Biochemist: A helical phenylalanine sits among aliphatic residues and aspartates at this site on a PqqD family protein from Brevundimonas sp. The binder is a nanobody, numbered sequentially along its chain.

The target is: MSIGGTARLARGKDVMAAVLDDTVMLMSAESDGYYGLDGVARAVWDRLETPATFDEVHAHLVAMFEHDPEAIRADLIAFVEDASAEGVLDVA

The starting nanobody is: QVQLVETGGGLVQPGGSLRLSCTASGFRTTFTTMTWYRQAPGKQRELVAVIEFFGSLTNYTDSVRGRFTISRDNTKNMVYLQMNSLKPEDTAVYYCNVRGTDSWGQGTQVTVSS

Modelled complex:
């Protein structure tokens, strides 16, 4: 699955969230399981309090974490793909 | 409350291999940092391996580096510890943990003996 830079990212619909220390605990109203987001994954979730493009989220992470921008891009692609498949994020 | 279950331990000869598995009840481990710890009799629990989601980054304590591999399978909600070239010093109860939590399973016993 290929995620383009202009793809619109948003938090998944009907996802309930609670913060526990450094982890955001998520549950979809339509699922039986909880998810925990920490570290960079939590940073993505926090940034998407308002919808943003992939490139905007990527730039946010590059500014925040001082890591190789291309490594961050590859990881963000993988995260968005997995999170979308689980209903945690929406991709348009 | 996260419920963790470790399996895959056993008795193995030096130089042998085991693969440990970790599952979580009602919790998807996909996006969290997961760790393996071990505790030998009379010793404190020590970190063995870490896997973070971003970067598929893994890290290991020096005594296991190059012999153990931590991995995850998100389809099965499983975290693994592949243990190769096992030594008697690796004998311990092994635990998985969601980093930063005080939730622990019963662990799985690994015994390396001739």
């Amino acid at each position: 699955m290929s995620i383009g830079g202009t793809a619109r990212l948003a938090r998944g619909k009907d996802v309930m969230a609670a913060v526990l220390d450094d982890t955001v605990m998520l549950m979809s109203a339509e699922s039986d399981g909880y998810y925990g987001l920490d570290g960079v994954a939590r940073a993505v979730w926090d940034r998407l309090e308002t919808p943003a493009t992939f490139d905007e989220v990527h730039a946010h992470l590059v500014a925040m974490f001082e890591h190789d921008p291309e490594a961050i891009r590859a990881d963000l692609i993988a995260f968005v793909e997995d999170a979308s498949a689980e209903g945690v994020l929406d991709v348009a | 409350q996260v419920q963790l279950v470790e399996t895959g331990g056993g008795l193995v000869q030096p130089g042998g291999s085991l693969r440990l598995s970790c599952t979580a009840s009602g919790f998807r481990t996909t996006f969290t940092t997961m760790t393996w710890y071990r505790q030998a009799p009379g010793k404190q629990r020590e970190l063995v391996a870490v896997i973070e989601f971003f970067g598929s980054l893994t890290n290991y304590t020096d005594s296991v580096r190059g012999r153990f591999t931590i991995s995850r399978d998100n389809t099965k909600n499983m975290v693994y510890l592949q243990m190769n070239s096992l030594k008697p010093e690796d004998t311990a109860v092994y635990y998985c943990n969601v980093r930063g939590t005080d939730s622990w399973g019963q662990g799985t016993q690994v015994t390396v003996s001739s």

Structural biologist: That phenylalanine is the target's F79. Every structure and outcome here comes from comparing computed models, not from measurement. Each mutant is built on the baseline, the best design so far, and judged against it.

Biochemist: Is this binder improved by R28D, F53Y and G55S?

Structural biologist: It appears not; predicted binding hardly changes, so the baseline stays. In CDR2, Y53 adds a hydrogen bond to target D82, while S55 loses the backbone bond to target D75, perhaps cancelling the gain. D28 keeps the arginine's contacts.

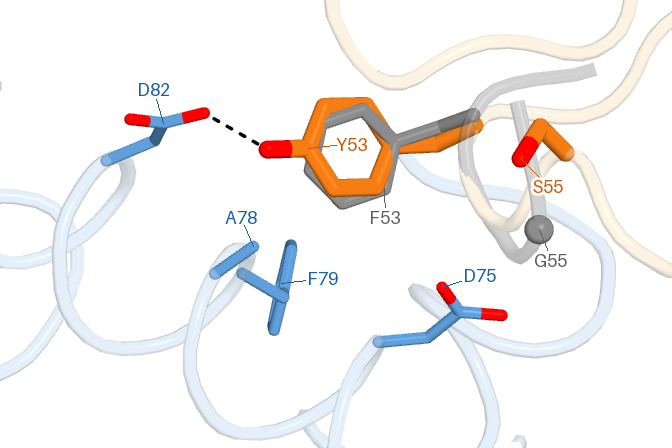
F53Y and G55S near target D75, F79 and D82, with old side chains gray, new ones orange and target residues blue. Each close-up shows one of several predicted models, with close polar atoms joined by dashes; the text goes by what most predictions agree on, which may be fewer bonds.

Biochemist: Is binding impaired by T32L, F53R and L57F?

Structural biologist: Not at all; it's predicted to be greatly enhanced, and this becomes the baseline. L32 extends from target G36 to L37 and D38. R53 keeps target F79 and adds a salt bridge with D82. Position 57, previously without steady contact, now lays a ring against target V40, F65, H67 and I72. No substitution can be credited alone.

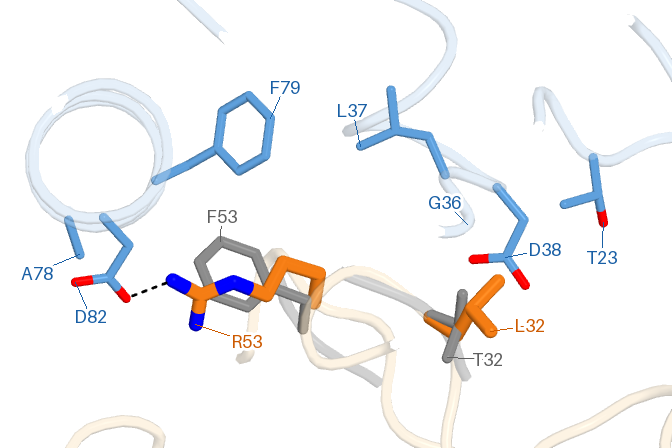
F53R and T32L with target G36, L37, D38, F79 and D82.

Biochemist: Tighter or looser binding after F31A and G55H?

Structural biologist: Neither, really, by prediction, so neither is kept. In CDR1, F31 touches target Y35, L37, F79, D82 and A83; alanine reaches only Y35. H55 preserves the backbone bond to target D75, but the binder's R53 loses its salt bridge. The contacts don't explain why this costs so little.

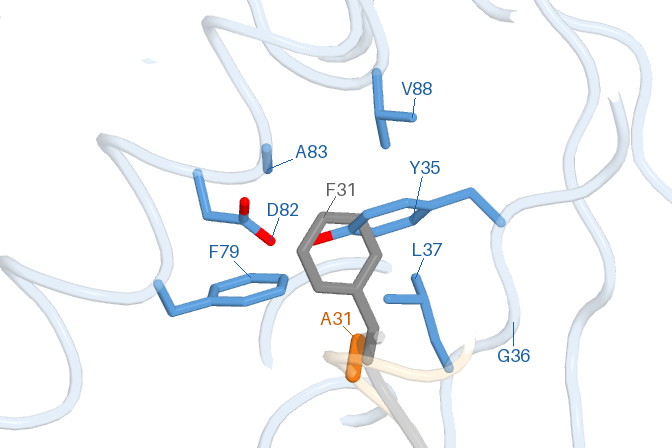
F31A with target Y35, L37, F79, D82 and A83.

Biochemist: Could R28N give the binder a tighter hold on the target?

Structural biologist: Yes, a tighter predicted hold, and N28 joins the baseline. Both side chains rest against target Y35, so the contacts offer no clear reason.

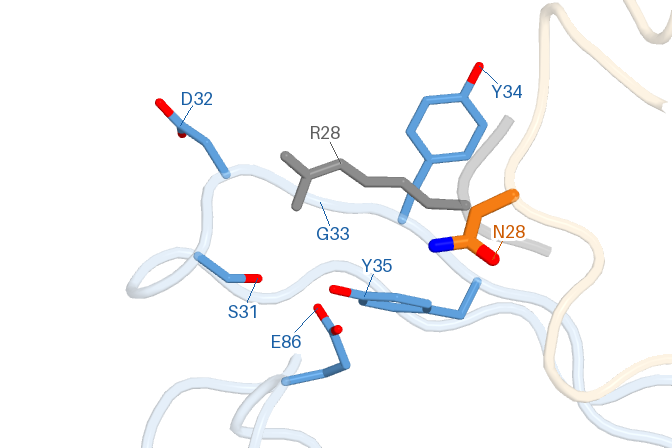
R28N near target Y34, Y35 and E86.

Biochemist: Do R53F and F57M improve the binder?

Structural biologist: It appears not; modelled binding worsens, and both are dropped. F53 still touches target F79 and D82 but cannot pair with the aspartate's charge. M57 retains target V40 and H67 while losing F65 and I72. Either loss could matter.

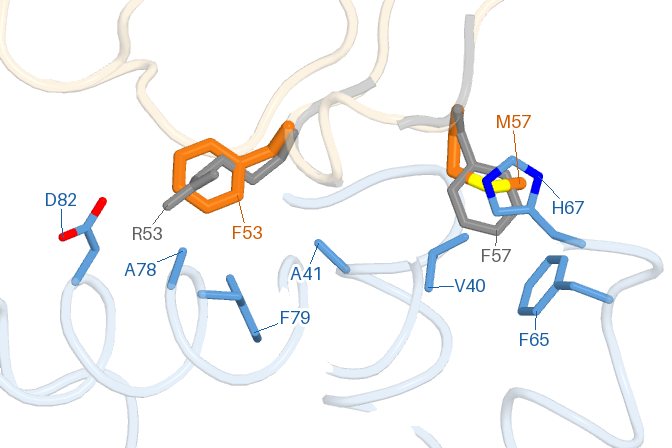
F57M and R53F with target V40, F65, H67, F79 and D82.

Biochemist: Is binding impaired by F54V and G55N?

Structural biologist: Yes, severely, the prediction says. The baseline's F54 fills a largely hydrophobic pocket formed by target V40, A41, V44, L61, D75, L76 and F79. Valine may be too small for it, but this mutant cannot be placed reliably, so its contacts are unknown.

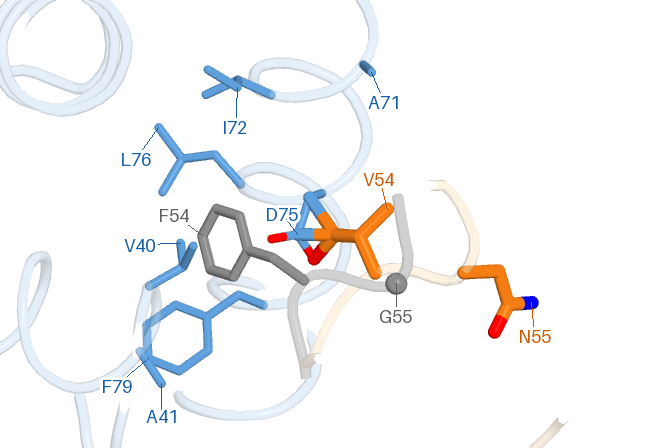
F54V and G55N near target V40, D75, L76 and F79.

Biochemist: Tighter or looser after F31H, L32Y and F57L?

Structural biologist: Far looser, as computed. Hydrophobic contacts in both CDR1 and CDR2 are at stake together, and no trustworthy arrangement of the complex emerges, so I can't assign blame.

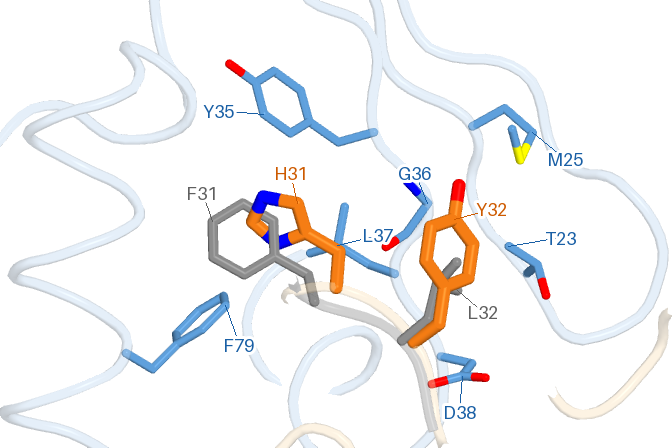
F31H and L32Y, laid onto the earlier design's pose, near target Y35, L37 and F79.

Biochemist: Could R53M and F54R tighten the hold?

Structural biologist: No, a far looser hold is expected. R54 leaves the pocket for target A78 and a salt bridge with D82, while M53 takes over only some of the pocket contacts. A charged side chain probably suits that greasy hollow poorly.

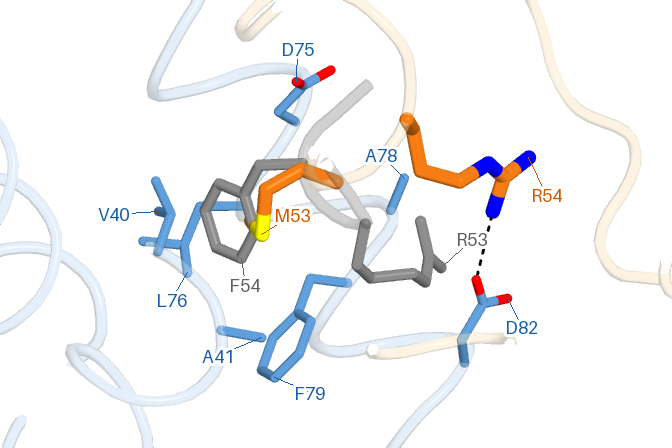
F54R and R53M, with the old binder laid onto the new pose, near target V40, F79 and D82.

Biochemist: Is the binder improved by T30I and R99K?

Structural biologist: It appears so; predicted binding strengthens, and both enter the baseline. Where threonine has no steady partner, I30 leans on target Y35 and D82. In CDR3, K99 gives up the arginine's salt bridge with target D38. The added packing may outweigh that, though the substitutions aren't separated.

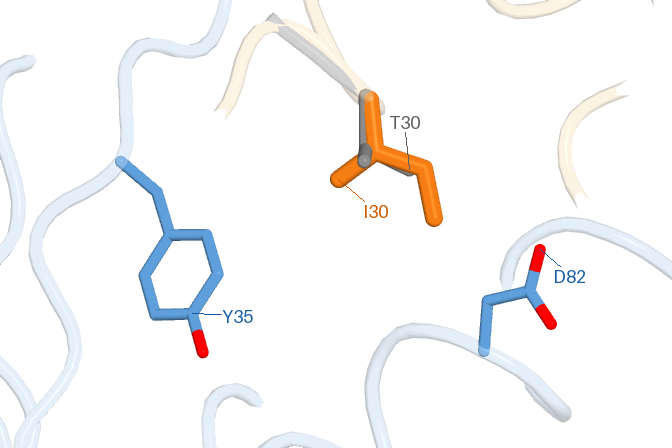
T30I beside target Y35 and D82.

Biochemist: Does F31V impair binding?

Structural biologist: Yes, heavily, in the model. Valine keeps none of the ring's contacts, and the binder's F27 also lets go of target M25, Y34 and Y35. Since alanine is tolerated in an earlier mutant, size alone can't explain it; perhaps branched valine disturbs the loop.

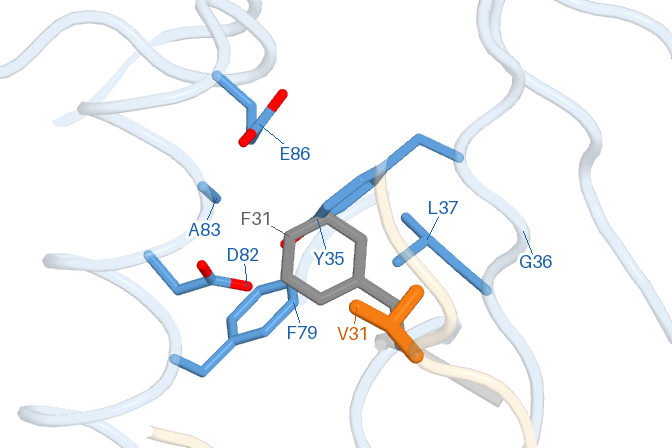
F31V with target Y35, L37, F79 and A83.

Biochemist: Tighter or looser after F27E and F54V?

Structural biologist: Much looser, by prediction. E27 abandons the target's strand residues M25, Y34 and Y35, and V54 reaches only V40, A41 and D75 in the target's pocket. Both probably leave nonpolar surface uncovered.

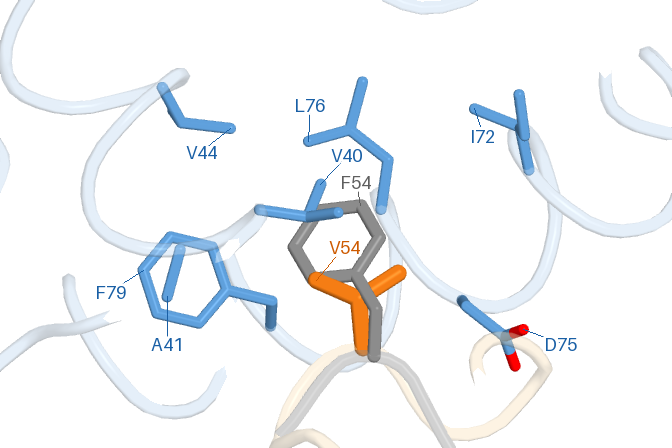
F54V with target V40, A41, V44, D75 and F79.

Biochemist: Could T33Y give a tighter hold?

Structural biologist: No, the computed hold is far looser. The backbone bond to target D38 survives, but the threonine's side-chain hydrogen bond gives way to packing against target D38 and G39. A small hydroxyl seems to suit that carboxylate better than a bulky ring.

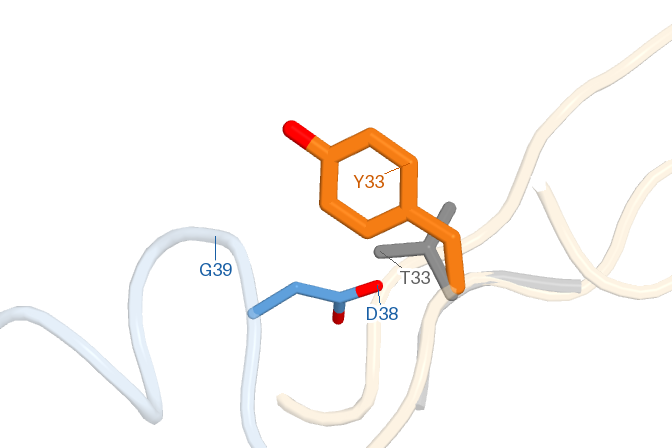
T33Y beside target D38 and G39.

Biochemist: Is the binder improved by L32V, S56H and F57L?

Structural biologist: It appears not; predicted binding worsens sharply. V32 no longer reaches target L37, H56 loses the serine's hydrogen bonds to target H67 and D75, and L57 merely grazes target H67. Their shares of the damage are unclear.

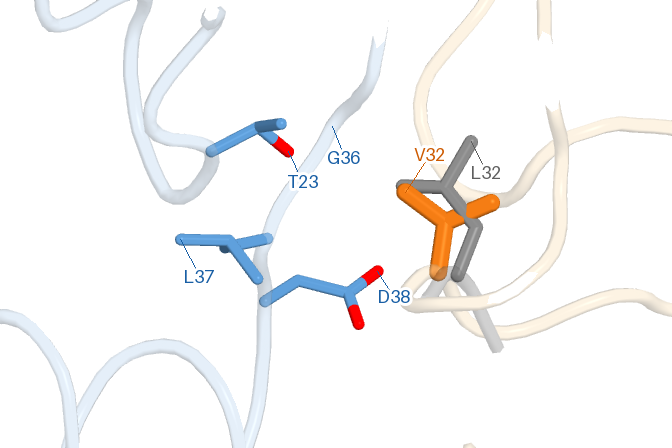
L32V with target G36, L37 and D38.

Biochemist: Is binding impaired by N28R, I30T and R53Y?

Structural biologist: Yes, it's predicted to be impaired. R28 trades target Y35 for a salt bridge with E86, T30 loses the isoleucine's packing, and Y53 offers target D82 a hydrogen bond instead of a charge. New salt bridges apparently don't guarantee a gain.

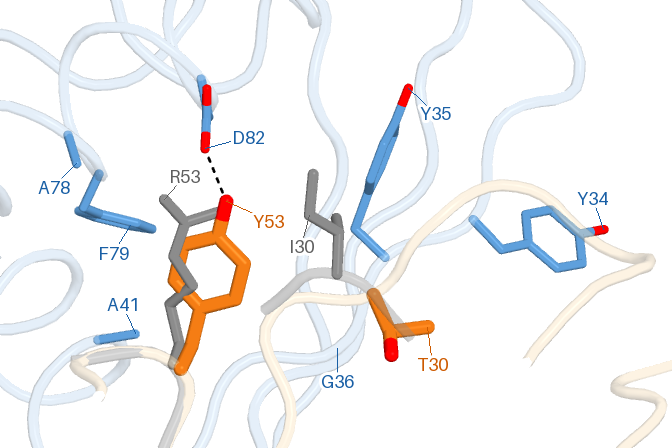
R53Y and I30T near target Y35, F79 and D82.

Biochemist: Tighter or looser after N28I, F31Y and F54M?

Structural biologist: Far looser, as modelled. I28 shifts from target Y35 to M25 and G36, Y31 loses target D82 and A83, and M54 misses target A41, V44 and L61. Being hydrophobic may not suffice without the right shape.

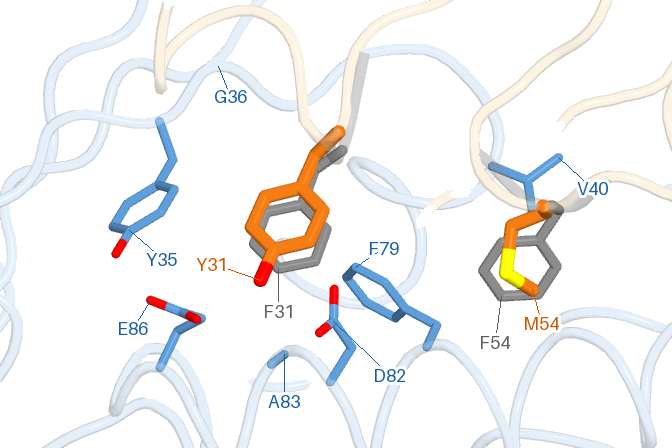
F31Y and F54M with target Y35, V40, F79 and A83.

Biochemist: Could F27V, T33A and R53V strengthen the hold?

Structural biologist: No, a looser hold is predicted. V27 loses the target's strand surface, A33 lacks a hydroxyl for target D38, and V53 retains only target F79. Each trims away an interaction that plausibly helps.

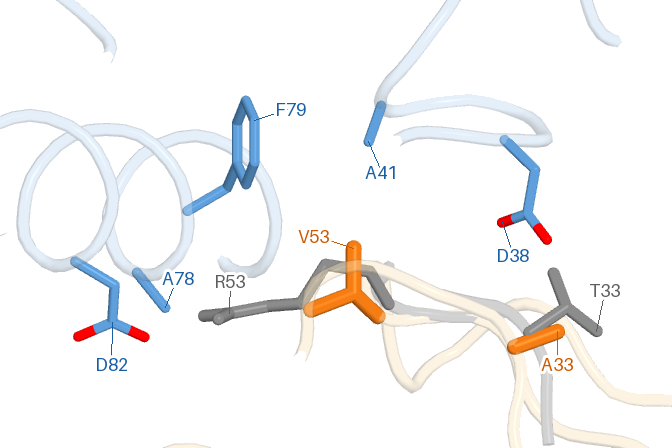
R53V and T33A near target D38, F79 and D82.

Biochemist: Do I30S and G55K improve the binder?

Structural biologist: It appears not; computed binding is about the same, and the baseline stands. K55 keeps the backbone bond to target D75. S30 loses target Y35 and D82, which suggests that the isoleucine's packing is dispensable or somehow compensated here.

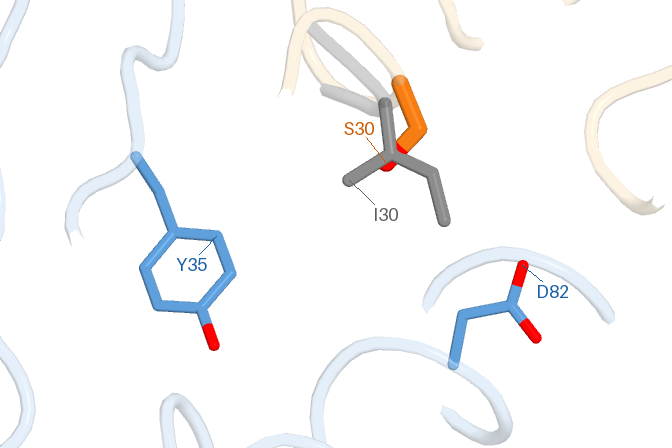
I30S beside target Y35 and D82.

Biochemist: Is binding impaired by G55L?

Structural biologist: Yes, greatly, by prediction. The backbone bond to target D75 disappears, and the binder's I30 and R53 lose packing against target D82. Histidine and lysine preserve that bond, while the serine mutant loses it without net harm, so neither bulk nor the bond alone explains this.

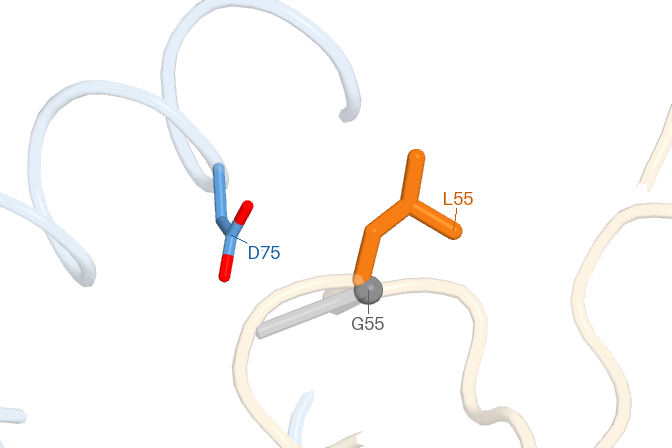
G55L beside target D75.

Biochemist: Tighter or looser after L32I, R53G and F54N?

Structural biologist: Much looser is the expectation. I32 gains a backbone bond to target G36 but loses L37, G53 has no steady contact, and polar N54 only brushes target D75 and F79. The vacated pocket and missing salt bridge are likely contributors.

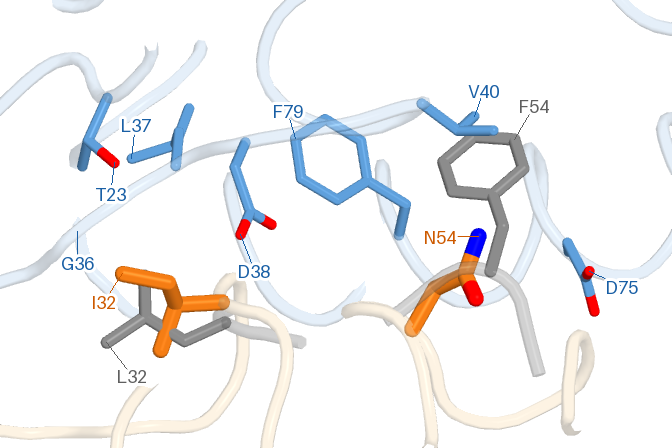
F54N and L32I with target G36, L37, V40, D75 and F79.

Biochemist: Which design comes out best?

Structural biologist: The one carrying R28N, T30I, T32L, F53R, L57F and R99K. It is predicted to bind far better than the start, with a confidently modelled interface.

Its sequence is: QVQLVETGGGLVQPGGSLRLSCTASGFNTIFLTMTWYRQAPGKQRELVAVIERFGSFTNYTDSVRGRFTISRDNTKNMVYLQMNSLKPEDTAVYYCNVKGTDSWGQGTQVTVSS

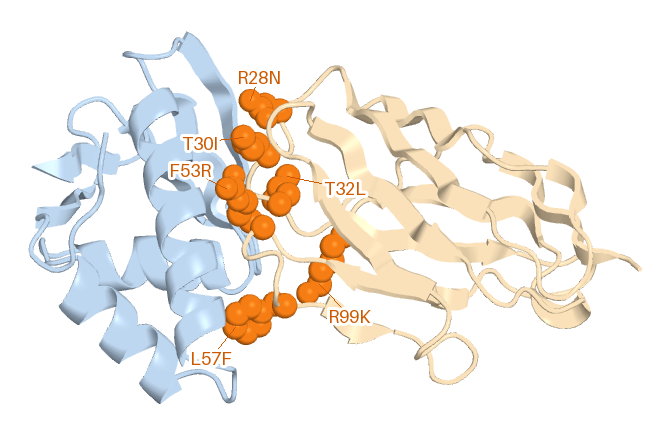
The final complex, with the target pale blue, the binder pale orange and side chains that differ from the start as orange spheres.

Biochemist: So what does this target want from a binder?

Structural biologist: The predictions favor hydrophobic packing from CDR1 and CDR2, with polar partners for the target's aspartates. In CDR2, that means F54 in the pocket, F57 against target F65 and H67, R53 pairing with target D82, and small S56 bonding to target H67 and D75. In CDR1, it means aromatic F27 and F31 around target Y35, L32 along target G36 to D38, and T33 bonding to that aspartate, with asparagine preferred over arginine at binder position 28.

The clearest things to avoid are F31V, T33Y and G55L, each predicted to be very costly alone. Every mutant replacing F54 also fares far worse, although that evidence, like that for binder positions 27, 32, 53, 56 and 57, comes from combined substitutions.